Mutating a nanobody against an SRPBCC domain protein

The target is an SRPBCC domain-containing protein from Bacteroidota: MFQIFHDVDIKASASDIYKMITTEEGLNIWWTTKSSGTPQINQQYNFYFTDDYDWYARVIDCETDKFINFKLEKADKDWISTSLKFEIIPKDTTTNMLRFEHIGWKQANDHFRRTNFCWGQYLAIMKKWLEK

The starting nanobody, numbered sequentially rather than by an antibody scheme: QVQLQESGGGLVQPGGSLRLSCAASGSDLSTSNAGWYRQAPGKQREPVAISTLNGVTIYAEPVKGRFTISRDNAQNKVYLQMNSLKPEDTAVYYCWLLDSVLTTSSWGQGTQVTVSS

Here is the predicted structure of the unmutated complex.
């Protein structure tokens, strides 16, 4: 099993970071074209990009302003049964660290390697937006 | 194979304007974040302007109010309108594209912008 890890320091509140990850408005800023969902255990999120890339995940664990863990139920074949974990860790009075993990990859193939780099770039977009 | 072709750079006087263009091929801009980075001599490449796939725009602080990013998804092009140019804007400007569907991140070859009297 292979995992992607990114730690990103963000000069923003835990609540603002959590909203970027859990709300339609937030997800649509840095990642998805459209989205829906509620950050409650066992609720389903939609992560829509195009009609051909219309993905679904289930919240398997979460706590407001602290973390959320999504398990992919419909996605690219390499993403199915993987999880996206977001954890917000206080660093100081103005900065939180966003710890991101994409876990459960069966192979460290070319798709895995490219996804690893793309995740870093997507999270950088979230950081830049929040720090504006 | 994703390819990005910039144009529109050149020499301009302080206070002048330039419009950069980037033509993308091998990728669908409608599923991509796109933008412009720049690199001045002896400095690291830095973000200038980003247009997300949902049309959200993000600007670096030094260029806010002077630069405008736009996109034409039908023609697969990204633009940077650069107004009120300053000598500090002198750099090579790179088109950048992040396509999550293709799982690709790509850079153009760069276009030189020089602002001097």
């Amino acid at each position: 099993m292979f995992q992607i890890f990114h730690d990103v320091d963000i000069k923003a509140s835990a609540s603002d970071i959590y909203k970027m990850i859990t709300t339609e408005e937030g997800l649509n800023i840095w990642w998805t074209t459209k989205s829906s969902g509620t950050p409650q255990i066992n609720q389903q999120y939609n992560f829509y990009f195009t009609d051909d890339y219309d993905w679904y995940a289930r919240v398997i664990d979460c706590e407001t302003d602290k973390f959320i863990n999504f398990k992919l139920e419909k996605a690219d074949k390499d993403w199915i049964s993987t999880s996206l974990k977001f954890e917000i860790i206080p660093k100081d009075t103005t900065t939180n660290m966003l710890r991101f993990e994409h876990i459960g990859w069966k192979q460290a193939n070319d798709h895995f390697r490219r996804t690893n780099f793309c995740w870093g770039q997507y999270l950088a977009i979230m950081k830049k937006w929040l720090e504006k | 194979q994703v390819q990005l072709q910039e144009s529109g750079g050149g020499l301009v006087q302080p206070g002048g304007s330039l419009r950069l263009s980037c033509a993308a091929s091998g990728s669908d801009l409608s599923t991509s974040n796109a933008g412009w980075y720049r690199q001045a001599p002896g400095k690291q490449r830095e973000p200038v302007a980003i247009s997300t796939l949902n049309g959200v725009t993000i600007y670096a602080e030094p260029v806010k109010g002077r630069f405008t990013i736009s996109r034409d998804n039908a023609q697969n092009k990204v633009y940077l309108q650069m107004n009120s140019l300053k000598p500090e804007d002198t750099a090579v400007y790179y088109c950048w594209l992040l396509d999550s569907v293709l799982t690709t991140s790509s850079w153009g070859q760069g276009t030189q912008v020089t602002v001097s009297s």

All structures and outcomes here are computed predictions, untested by experiment.

The first design combines N to D at position 33, L to Y at 98 and S to L at 105, and is predicted to bind far more loosely than the reference, meaning the best design so far, here the starting nanobody. In the reference, N33 of CDR1 touches target I125. In CDR3, L98 rests against helical target residues C118, Q121 and Y122, while S105 meets target F117 and hydrogen bonds to Q121. The mutant cannot be placed reliably, and no single mutation can be blamed.

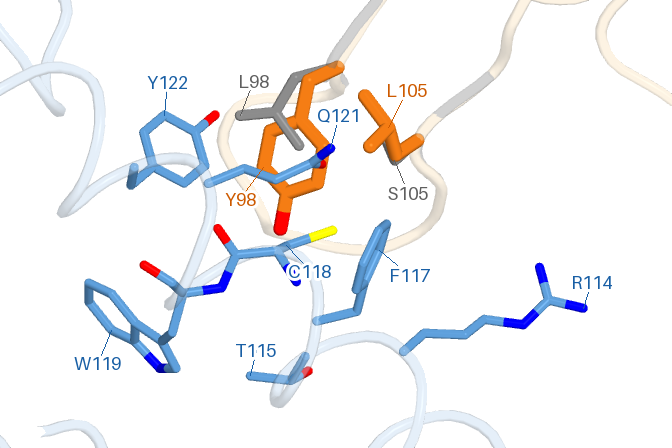
L to Y at 98 and S to L at 105, overlaid on the reference pose near target F117, C118, Q121 and Y122, with old side chains gray, new ones orange and target residues blue. Each close-up shows one of several predicted models, with close polar atoms joined by dashes; the text goes by what most predictions agree on, which may be fewer bonds.

With L to R at position 98 alone, predicted binding is again far looser, and the binder finds no convincing position. Leucine's patch on target C118, Q121 and Y122 probably cannot accommodate a long, charged side chain.

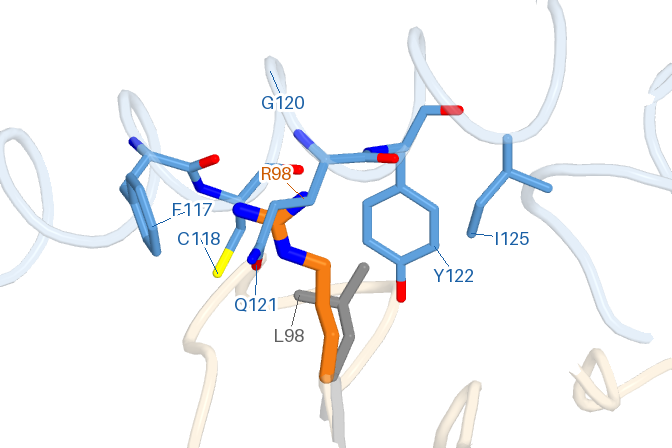
L to R at 98, overlaid on the reference pose near target C118, Q121 and Y122.

As a result of D to H at position 99, in CDR3, predicted affinity is lost. The aspartate only grazes target Y122, whereas the histidine hydrogen bonds to it through its own backbone. Binder T31 and V101 also reach target T50 and F49, respectively. These gains do not explain the decline.

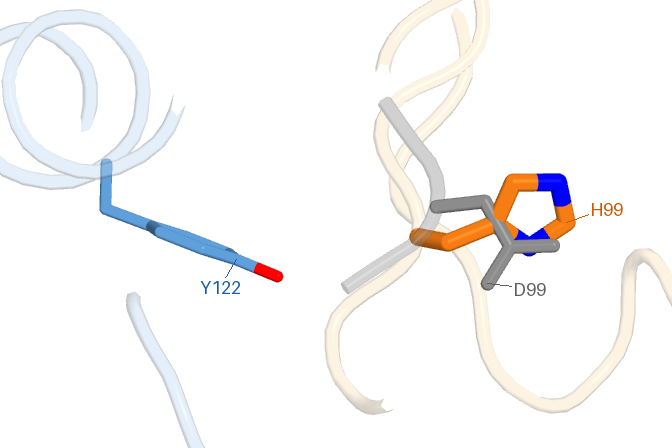
D to H at 99, beside target Y122.

Next is N to H at position 33, which gives a far tighter predicted binder and becomes the reference. Histidine keeps asparagine's contact with target I125, lies against target W30 and hydrogen bonds to its backbone. A ring with polar nitrogens seems well suited to a hydrophobic surface with an available backbone group. In CDR2, T52 gains target I29 and L53 gains target W31 and T32, although binder S100 loses a hydrogen bond to target Y122.

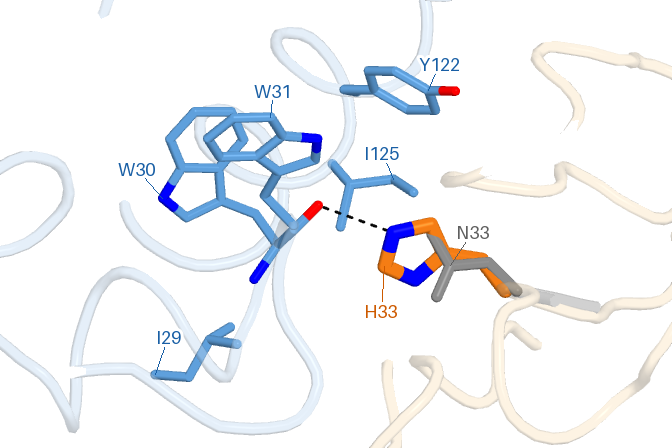
N to H at 33, among target W30, W31, Y122 and I125.

With S to R at position 30 and I to L at 58, modelled binding is tighter, and both are carried forward. In CDR1, serine hardly reaches target T33 and T50, while the longer arginine rests on T50 and bonds to T33 through its backbone. In CDR2, leucine covers target K128 and W129 much as isoleucine does. Binder T103 gains a hydrogen bond to target T115, and framework P47 leaves target K128. Position 30 changes more visibly, but the credit cannot be divided.

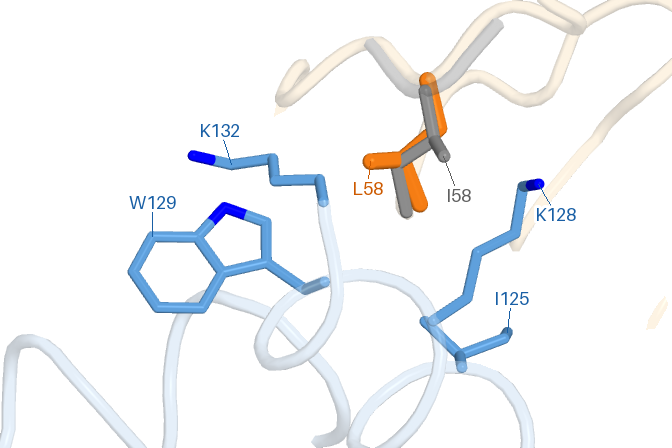
I to L at 58, near target K128 and W129.

As a result of D to N at position 99 and L to R at 102, much predicted affinity is lost. In the current reference, these CDR3 residues make backbone hydrogen bonds to target Y122 and R114, respectively, and both fade to glancing contacts. The extra positive charge may be unwelcome near target R114. Despite some new contacts, the binder's R30, T31 and L53 also lose partners.

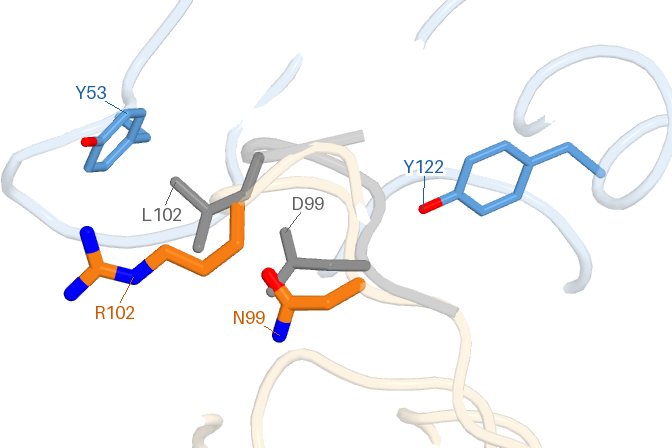
D to N at 99 and L to R at 102, with target Y53 and Y122.

The design with T to V at position 31, L to P at 53 and S to V at 100 is a looser predicted binder than the reference. V31 shifts from target F49 to T50, and P53 gives up leucine's hold on target W31 and T32. V100 still meets target F49 but lacks serine's hydrogen bonds to the target's W31 backbone and Y122. The missing hydroxyl and the short, rigid proline are both plausible causes.

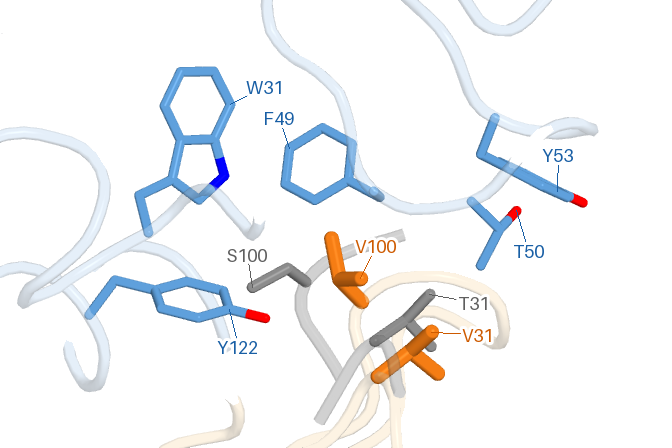
T to V at 31 and S to V at 100, near target W31, F49, T50 and Y122.

With N to S at position 54, T to F at 104 and S to E at 105, binding is predicted to tighten, and this becomes the reference. In CDR2, the small serine trades asparagine's contact with target T33 for N28, hydrogen bonding to its backbone. F104, like the threonine, only brushes target R114 and C118, and E105 keeps serine's contacts with target F117 and Q121. Among other shifts, binder H33 gains target Y122 and binder T31 moves to target Y53. The new bond at 54 may help, but its effect is not isolated.

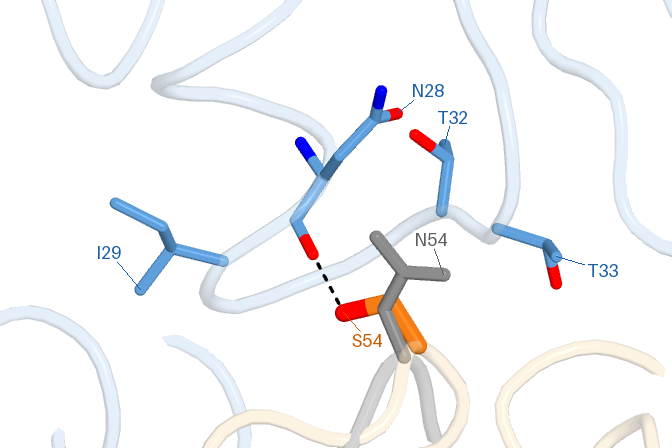
N to S at 54, beside target N28, I29, T32 and T33.

As a result of T to W at position 52 and V to I at 56, both in CDR2, computed affinity falls sharply. Threonine hydrogen bonds to the backbone of target I29, whereas tryptophan drops that bond and leans on target I125. I56 touches target I29 just as valine does. Binder H33 loses target Y122 and binder L58 loses target K128, suggesting that the added bulk displaces its neighbours.

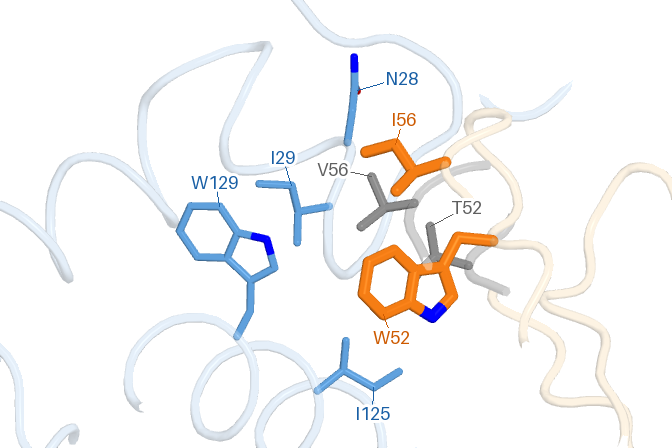
T to W at 52 and V to I at 56, near target I29 and I125.

L to K at position 98 yields a far looser predicted binder, with no dependable placement on the target. As with arginine, the likely problem is a long, charged side chain where leucine fits against target C118, Q121 and Y122.

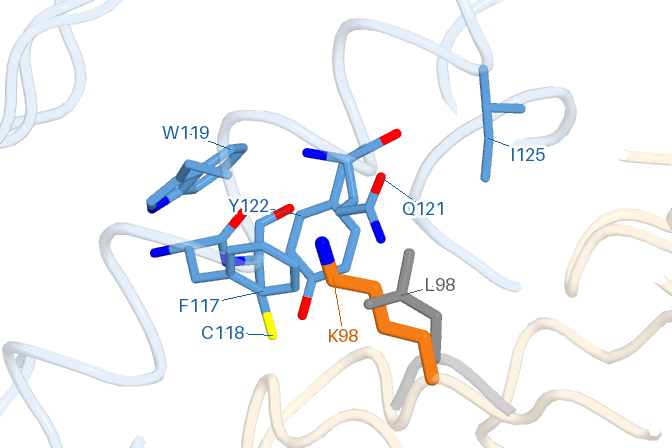
L to K at 98, overlaid on the reference pose near target C118, Q121 and Y122.

With T to S at position 31 and W to T at 96, modelled binding is far looser. Lacking threonine's methyl, S31 leaves target Y53 and only skims T50. W96 in CDR3 lightly touches target Q121 and I125, and threonine keeps no consistent contact. Binder R30 and L53 also lose their partners. Tryptophan may help support its loop, though the contacts cannot show that.

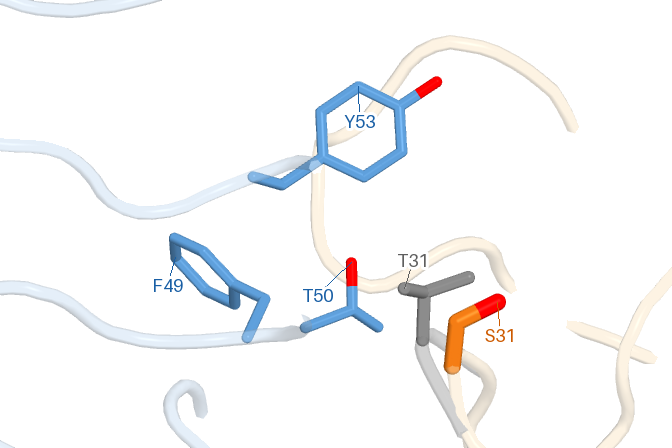
T to S at 31, near target F49, T50 and Y53.

As a result of H to N at position 33 and E to S at 105, both reversions, a large amount of predicted affinity is lost. Asparagine lacks histidine's bond to the target W30 backbone and makes only faint contact with target W30, Y122 and I125. Serine preserves glutamate's contacts with target F117 and Q121. Given the earlier single mutation at 33, losing histidine is the likelier cause.

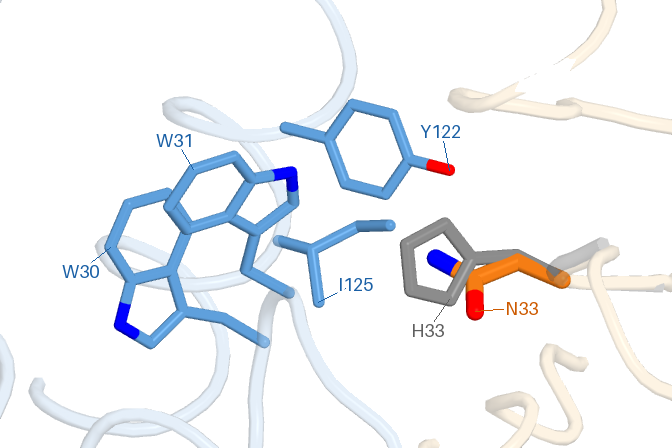
H to N at 33, among target W30, Y122 and I125.

The design with S to H at position 54, L to W at 102 and F to Y at 104 is predicted to be a far looser binder. H54 still touches target N28, but its hydrogen bond moves to the target T33 backbone. W102 keeps the backbone bond to target R114 and adds target Y53, while binder V101 loses target W55. Y104 stays peripheral. Crowding is possible, but these modest changes do not account for so large a drop.

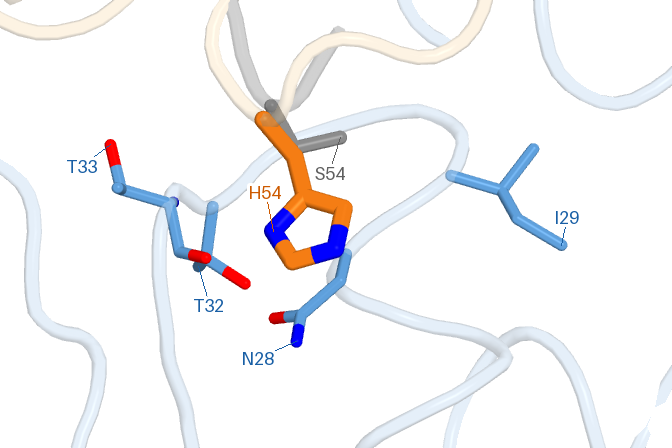
S to H at 54, beside target N28 and T33.

With H to E at position 33, predicted binding is far looser. Glutamate still reaches target Y122 and I125 but loses both the contact and the hydrogen bond with target W30. Binder D99 and S100 also lose bonds, to target Y122 and W31 respectively. Glutamate has no ring and normally cannot donate a hydrogen bond, and its charge probably suits this hydrophobic patch poorly.

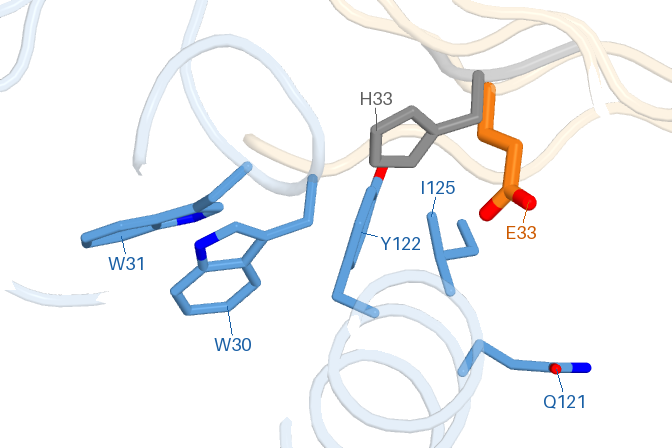
H to E at 33, among target W30, Y122 and I125.

As a result of T to N at position 52, L to I at 98 and F to T at 104, computed affinity drops steeply. The mutations alter the residue bonding to target I29, the leucine against target C118, Q121 and Y122, and a marginal contact with target R114 and C118. The complex is too uncertain to read new contacts. Position 98 may be sensitive even to branching, but the other mutations could be responsible.

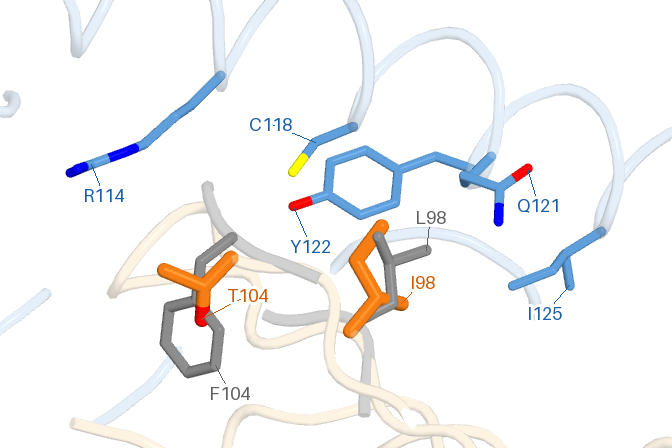
L to I at 98 and F to T at 104, overlaid on the reference pose near target R114, C118, Q121 and Y122.

The best design overall is the reference carrying R30, H33, S54, L58, F104 and E105: QVQLQESGGGLVQPGGSLRLSCAASGSDLRTSHAGWYRQAPGKQREPVAISTLSGVTLYAEPVKGRFTISRDNAQNKVYLQMNSLKPEDTAVYYCWLLDSVLTFESWGQGTQVTVSS

Its interface is modelled confidently, and it is predicted to bind far more tightly than the starting nanobody.

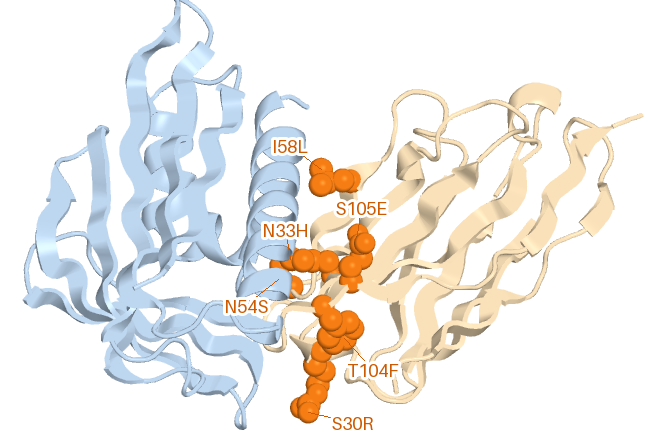
The final complex, with the target pale blue, the binder pale orange and side chains that differ from the start as orange spheres.

The predictions most clearly favor two binder residues against the target's helices. One is histidine at 33, which covers target W30, Y122 and I125 and bonds to the W30 backbone, where asparagine and glutamate fare much worse. The other is leucine at 98, against target C118, Q121 and Y122, where arginine and lysine each undo the modelled complex. Aspartate at 99 is also preferred to histidine.

With less certainty, because they were varied only in groups, the predictions favor small hydroxyl side chains at binder positions 52, 54 and 100, bonding to the backbone of target I29, N28 and W31. They also favor aliphatic residues at 53, 56 and 58, against target T32, I29 and the K128 and W129 pair. Binder R30 and T31 meet the target's strand residues T50 and Y53, and a polar residue at 105 bonds to target Q121. Above all, the predictions argue against charge at 33 or 98, and more tentatively against bulk at 52, 54 or 102 and against shrinking 31, 53 or 96.